# Mutating a nanobody against GrlR

The target is the T3SS negative regulator GrlR from Hyphomicrobium.

Target sequence: MLEDGLYGLRFVATDGDEPGASGGLAVLRSGTVLGSDPLGAVFTGTYEYDDGRELNRVRLRLDVPPDGVLVNGYAAGPHGATLHIAGAFPRASVDSAAYLQVAGSPISVEIRYLGPLPN

Starting nanobody, numbered sequentially rather than by an antibody scheme: EVQLVESGGGVVQPGGSLRLSCAASGFISLVDIMSWVRQAPGKGPEWVSRIMIGDGYTLYADSVKGRFTISRDNSKNTLYLQMNSLRPEDTALYYCAKENLYIKGGYDYSSQGTLVTVSS

Predicted complex (target, then binder):
Amino acid sequence: MLEDGLYGLRFVATDGDEPGASGGLAVLRSGTVLGSDPLGAVFTGTYEYDDGRELNRVRLRLDVPPDGVLVNGYAAGPHGATLHIAGAFPRASVDSAAYLQVAGSPISVEIRYLGPLPN
Amino acid sequence: EVQLVESGGGVVQPGGSLRLSCAASGFISLVDIMSWVRQAPGKGPEWVSRIMIGDGYTLYADSVKGRFTISRDNSKNTLYLQMNSLRPEDTALYYCAKENLYIKGGYDYSSQGTLVTVSS
């Protein structure tokens, strides 16, 4: 089960000769997620632990700014885009890589706990 | 659109081994979670094992830990279940399934099943 806290993210394309990578940050609090990357993409949504399957499940909305390009090559265009992301991963994948479906393609997400949220 | 076809079932004596295969007719993504599920006569479905296609992480039900091994070959779109030290209580219809990423406890699709009978 994911703890509440601040998380560092590293997004990596899963294919291609020179896979792209980018960073991000997320706050997890009481089943909700809010995060962003340095170029202004914002993601919001939920996370929950599925005890029966022993999986962390995430359901996110990703708002990509105009002309934004994701590491998997998706281009949002001149008006930006709203995308929906789902993924499920065991606790152990939190310290290595989790795979999330983004715009029809998987993106590897390295997830690192950075610390507790302030009081 | 994606079909799963399993094989490898049969009759085996207690302590024996069997290897099940599950071949997918379509693309299996790195985000996919694949499972083996079994259903004994007169009982409900029981989850057996899971593999994360992307990184190969596996999980097993307590009843099969140490005896069963799930694996995959992504180049062949094929999932395997190696079953060792089989017991009469392992007798069941075994099928493979792709877990739903959105709905807790759900499956997107599953195979029809192959019968495994463990008896002397």

All structures and effects on binding described here are computed predictions, not measurements.

## Mutant 1: V31→A

Binder V31, in the first binding loop (CDR1), rests against target Y99, L100, Q101 and P106. Shortening it to alanine is predicted to boost binding, and this mutant becomes the running best.

A31 keeps all these partners except P106. Elsewhere, binder M52 reaches target L55, and binder Y102 gains hydrogen bonds to target R59 and the H84 backbone. The smaller side chain may let the nanobody settle more snugly.

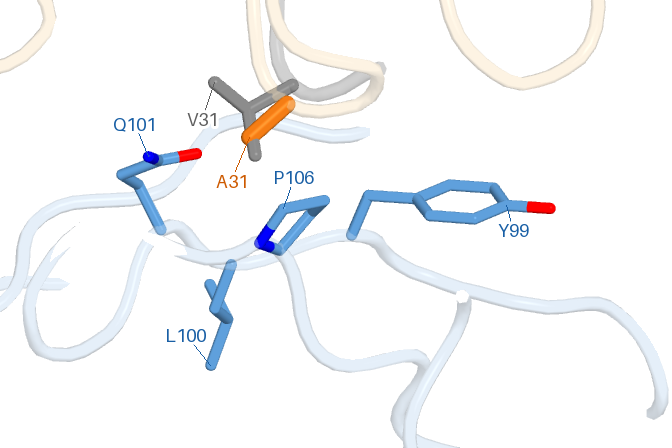
V31→A beside target Y99, L100, Q101 and P106, with the old side chain gray, the new one orange and target residues blue. Throughout, dashed lines are the polar contacts of just the one model drawn; the text follows the consensus of the predictions, so the two can differ.

## Mutant 2: Y102→P

In CDR3, binder Y102 lies against target R59, I85 and A86, with a backbone hydrogen bond to R59 and another bond to the H84 backbone. The calculation favors proline, which is carried forward.

P102 retains the R59 bond and the A86 contact but gives up the rest, and binder M52 leaves target F89. These losses do not explain the gain, although proline might usefully stiffen this version of the loop.

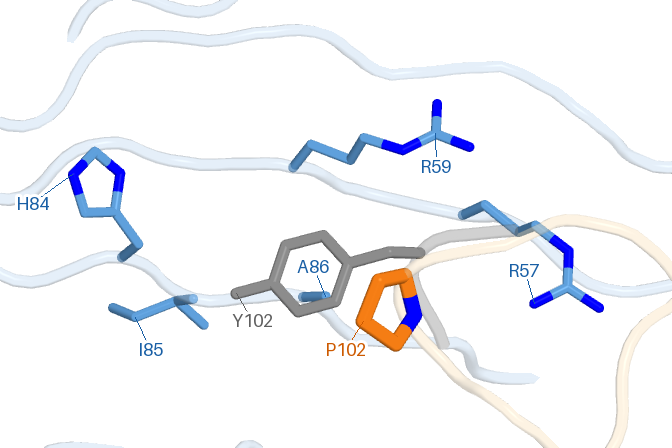
Y102→P with target R57, R59, H84, I85 and A86.

## Mutant 3: N100→G

Binder N100, also in CDR3, only grazes target R57. With glycine here, the nanobody is far less likely to bind, by the model, so N100 stays.

No reliable placement on the target emerges. Since so little direct contact is at stake, asparagine may support the loop's shape, which flexible glycine would loosen.

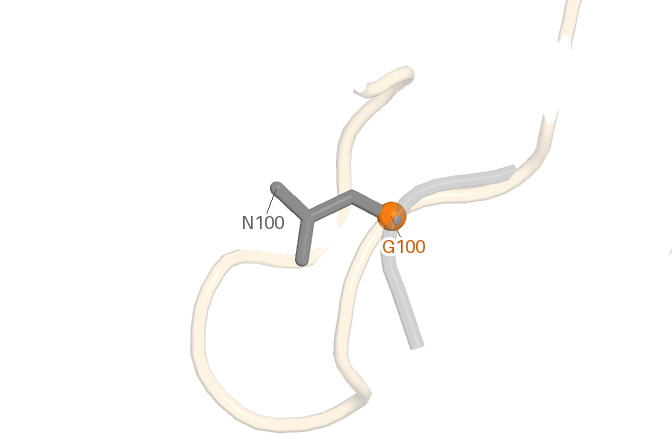
N100→G, with no target residue near enough to be drawn.

## Mutant 4: M52→L

Binder M52, in CDR2, contacts target L55 and P90. Leucine is predicted to be very harmful, and the running best is unchanged.

L52 touches the same pair, but binder G105 and Y107 lose contacts with target R53. In this setting, the branched side chain may shift the nanobody enough to disturb CDR3.

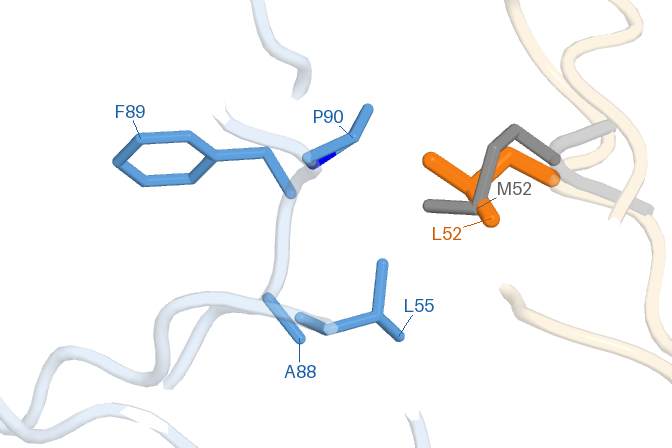
M52→L among target L55, A88, F89 and P90.

## Mutant 5: G105→L and Y107→R

Both binder positions face target R53: G105 makes a backbone hydrogen bond to it, while Y107 leans on it and also hydrogen-bonds. The pair of mutations is strongly disfavored by the calculation and is dropped.

The model cannot place this mutant with confidence. An arginine beside R53 could be repelled, and leucine could crowd the loop, but their effects cannot be separated.

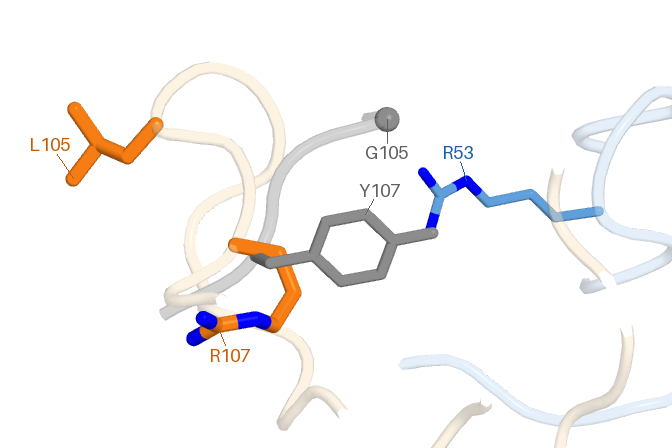
G105→L and Y107→R near target R53, with the mutant laid onto the earlier design's pose.

## Mutant 6: I33→Q

Binder I33, at the end of CDR1, sits against target A88. Glutamine is predicted to diminish binding sharply, so isoleucine remains.

The bound arrangement becomes uncertain. A polar amide is probably a poor substitute for a hydrophobic side chain here, whether for meeting the target or for supporting the binder's own loops.

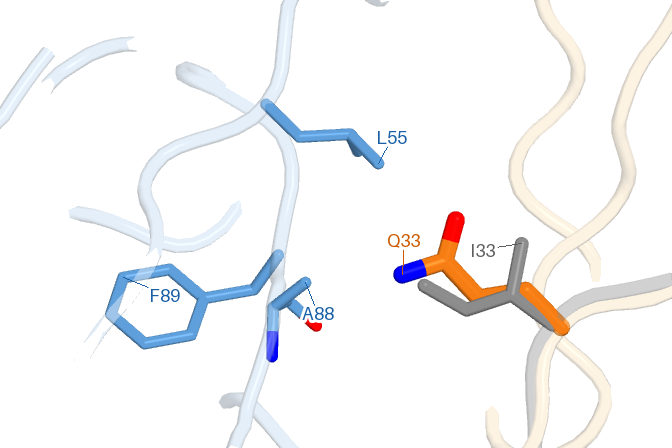
I33→Q superimposed on the earlier design's pose, with target L55, A88 and F89.

## Mutant 7: K104→R and G106→Q

In CDR3, binder K104 lies along target D50 and R57, and G106 just brushes target R53. By the model, the double mutant is much less likely to bind, and neither mutation is kept.

There is no dependable complex to inspect. Arginine preserves the charge but has a bulkier tip, and glutamine may resist a turn that glycine allows. Either could be responsible.

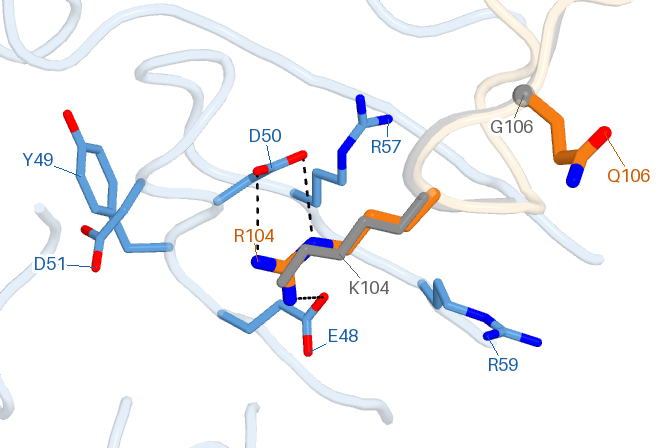
K104→R and G106→Q with target E48, Y49, D50, D51, R57 and R59.

## Mutant 8: R50→G and G105→N

Binder R50, at the base of CDR2, touches target R53 and L55. It hydrogen-bonds to the R53 backbone but also brings two positive charges close together. Binder G105 has its own backbone bond to R53. Together the mutations are predicted to be helpful, giving a new running best.

G50 has no lasting target contact, while N105 hydrogen-bonds to R53. Binder W47 now meets R53, and M52 trades target L55 for F89. Binder I33 and Y57 let go of target A88 and A92, respectively. Relief of repulsion around R53 plausibly outweighs the losses, though this mutant alone cannot divide the credit.

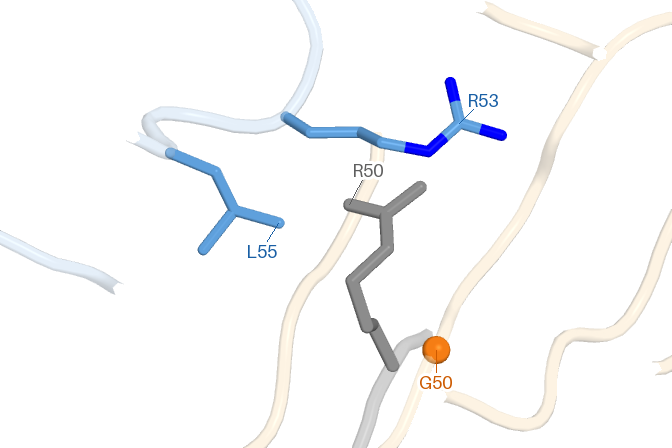
R50→G beside target R53 and L55.

## Mutant 9: D55→E

Binder D55, in CDR2, makes only glancing contact with target Y99. Glutamate is predicted to be harmless but no real help, so D55 stays.

The longer side chain reaches target A98 and Y99 and hydrogen-bonds to the Y99 backbone, while binder M52 loses target F89. The new contacts may only repay the cost of ordering a flexible, well-hydrated side chain.

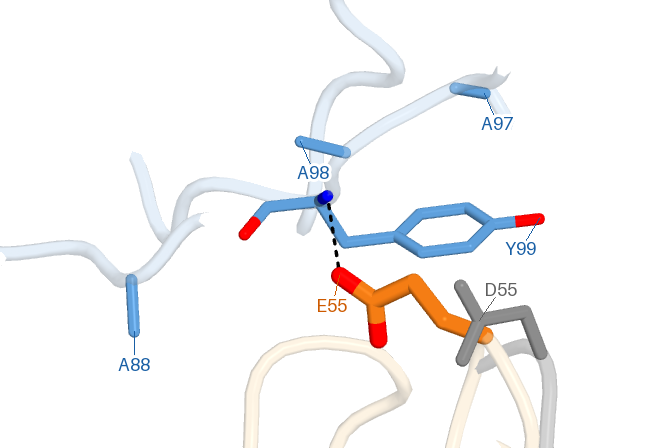
D55→E with target A88, A97, A98 and Y99.

## Mutant 10: P102→Y

In the running best, binder P102 now touches only target A86. Returning to tyrosine is favored by the calculation, and the mutation is carried forward.

Y102 lies against both R59 and A86 and makes a backbone hydrogen bond to R59, although binder L101 loses its backbone bond to target R57. This reverses the preference seen in mutant 2. G50 and N105 have arrived in between, suggesting that the better residue at 102 depends on how the rest of the interface seats CDR3.

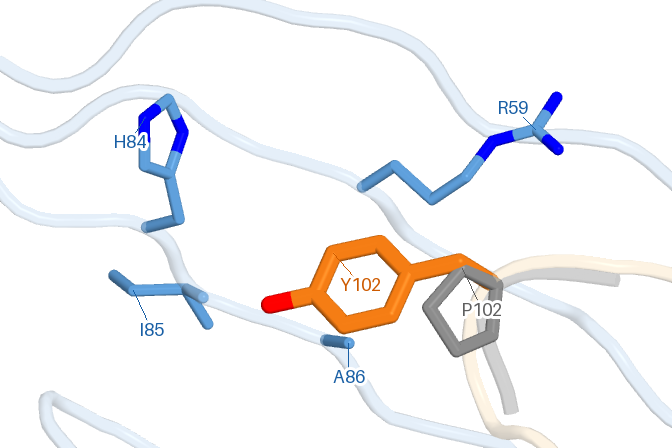
P102→Y against target R59, H84, I85 and A86.

## Mutant 11: D55→E alongside Y102

With Y102 restored, binder D55 still only skims target Y99. Glutamate leaves predicted binding about the same and is not adopted.

E55 again contacts A98 and Y99 and bonds to the Y99 backbone. Binder Y57 also gains target A92, and Y102 bonds to the target I85 backbone. Additional contacts need not improve a design, perhaps because polar groups must shed water to form them.

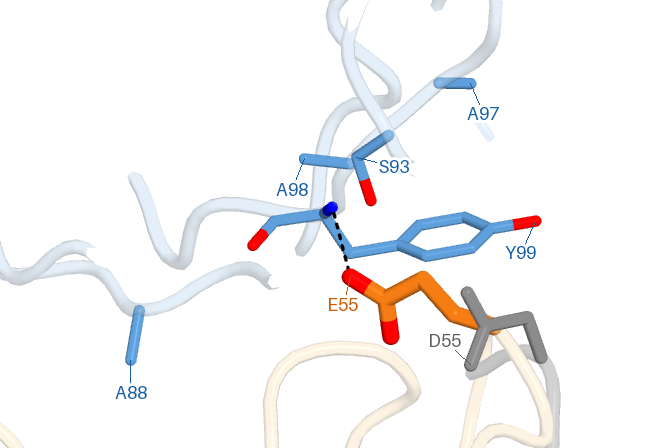
D55→E with target A88, S93, A97, A98 and Y99.

## Mutant 12: L30→F and Y102→W

Binder L30, in CDR1, nestles against target T14, Y99 and P106, while Y102 engages target R59 and A86. By the model, the double mutant is about as likely to bind as the running best, which stands.

F30 has the same partners as leucine. W102 keeps tyrosine's contacts, including the backbone bond, and extends to target H84 and I85. Both sites appear to have room for more bulk, though opposing effects could be cancelling.

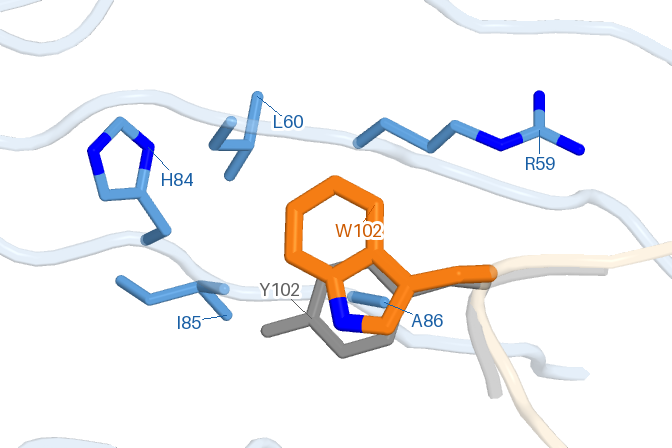
Y102→W with target R59, L60, H84, I85 and A86.

## Mutant 13: L30→P and M52→L

Binder L30 contacts target T14, Y99 and P106, and M52 now rests on target F89 and P90. The calculation is essentially indifferent to this pair of mutations, so neither is retained.

P30 loses T14, and L52 moves to target L55. Leucine at 52 is strongly disfavored in mutant 4, so its effect seems to depend on context. The altered surroundings of target R53, the residue at binder 102 or the accompanying P30 might accommodate it.

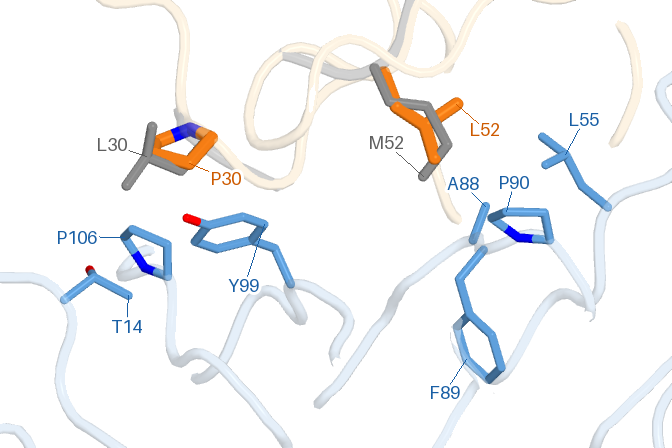
L30→P and M52→L with target T14, L55, A88, F89, P90, Y99 and P106.

## Mutant 14: G50→R

Binder G50 has no persistent partner on the target. Restoring arginine, with N105 still present, is predicted to diminish binding greatly, and glycine stays.

R50 recovers its contacts with target R53 and L55, including the hydrogen bond and the close approach of like charges. Binder I33, M52 and L59 gain contacts with target A88, L55 and E54, respectively. Binder K65 loses its salt bridge to E54, while binder D62 moves away from that like charge.

This single mutation shows that G50 matters in its own right. Arginine's charge and bulk beside R53 probably cost more than its contacts return.

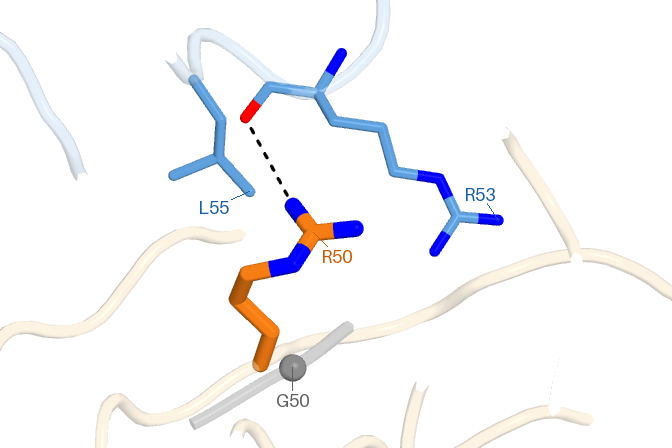
G50→R next to target R53 and L55.

## Mutant 15: A31→G

Binder A31 fits against target Y99, L100 and Q101. Removing its methyl group is predicted to be harmful, so alanine is kept.

G31 only lightly touches Y99, Q101 and P106, and new contacts from binder D32 and L101 to target Q101 do not compensate. Taken with mutant 1, this suggests a narrow size preference: valine is too large and glycine too small.

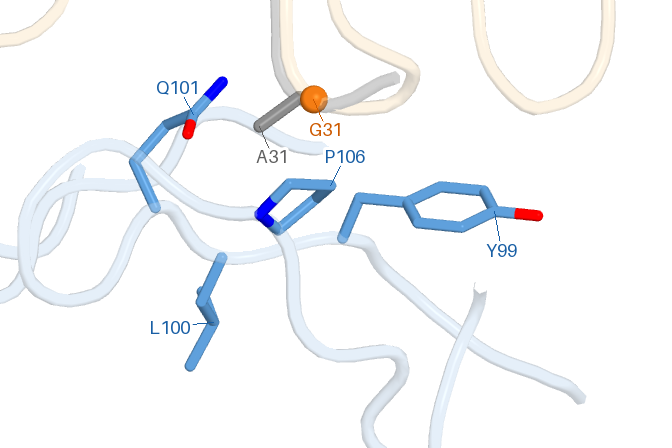
A31→G with target Y99, L100, Q101 and P106.

## Mutant 16: Y102→F

Binder Y102 touches target R59 and A86 and makes a backbone hydrogen bond to R59. Phenylalanine, which lacks the hydroxyl, is neither favored nor disfavored by the calculation, and the running best holds.

F102 keeps the backbone bond and lies across target H84, I85 and A86. The hydroxyl therefore seems dispensable.

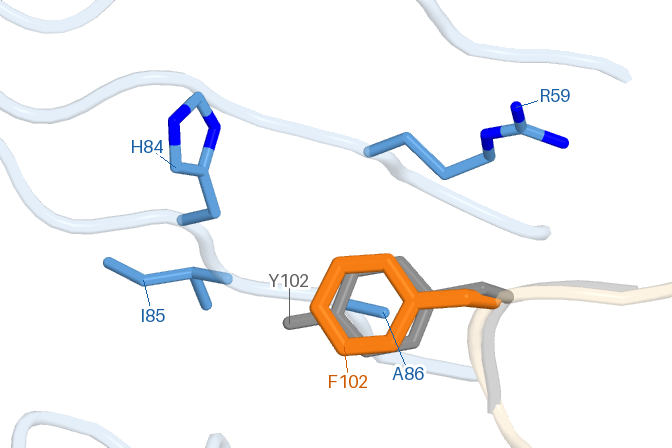
Y102→F beside target R59, H84, I85 and A86.

## The resulting design: V31→A, R50→G and G105→N

The best design overall is mutant 10, which by the model is far more likely to bind than the starting nanobody. Its interface is predicted with confidence.

Final sequence: EVQLVESGGGVVQPGGSLRLSCAASGFISLADIMSWVRQAPGKGPEWVSGIMIGDGYTLYADSVKGRFTISRDNSKNTLYLQMNSLRPEDTALYYCAKENLYIKNGYDYSSQGTLVTVSS

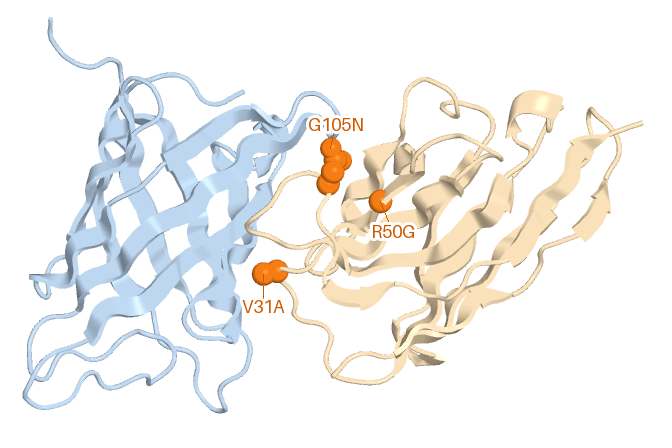
The whole final complex, with the target pale blue, the binder pale orange and side chains that differ from the start as orange spheres.

## What GrlR wants from a binder

The predictions favor room and complementary chemistry around target R53. Binder E99 forms salt bridges with R53 and R57, N105 and Y107 supply hydrogen bonds to R53, and W47 offers it an aromatic surface. Glycine is strongly preferred to arginine at binder position 50, whereas the separate contribution of N105 is unknown. Nearby, binder K65 pairs with target E54, and K104 lies against target D50 and R57.

At target Y99, L100 and Q101, the calculation prefers a methyl-sized side chain at binder position 31, with more latitude at 30. Hydrophobic binder M52 and Y57 cover target P90, and L101 and Y102 cover target A86. In the final setting, an aromatic residue at 102 is favored over proline, with tyrosine and phenylalanine about equal.

The predictions argue against arginine at binder position 50, glycine at 31 or 100, and glutamine at 33, and they make leucine at 52 a risk that depends on context. They also disfavor the paired CDR3 mutations G105→L with Y107→R, and K104→R with G106→Q. Lengthening D55 to glutamate adds contacts but brings no predicted gain in binding.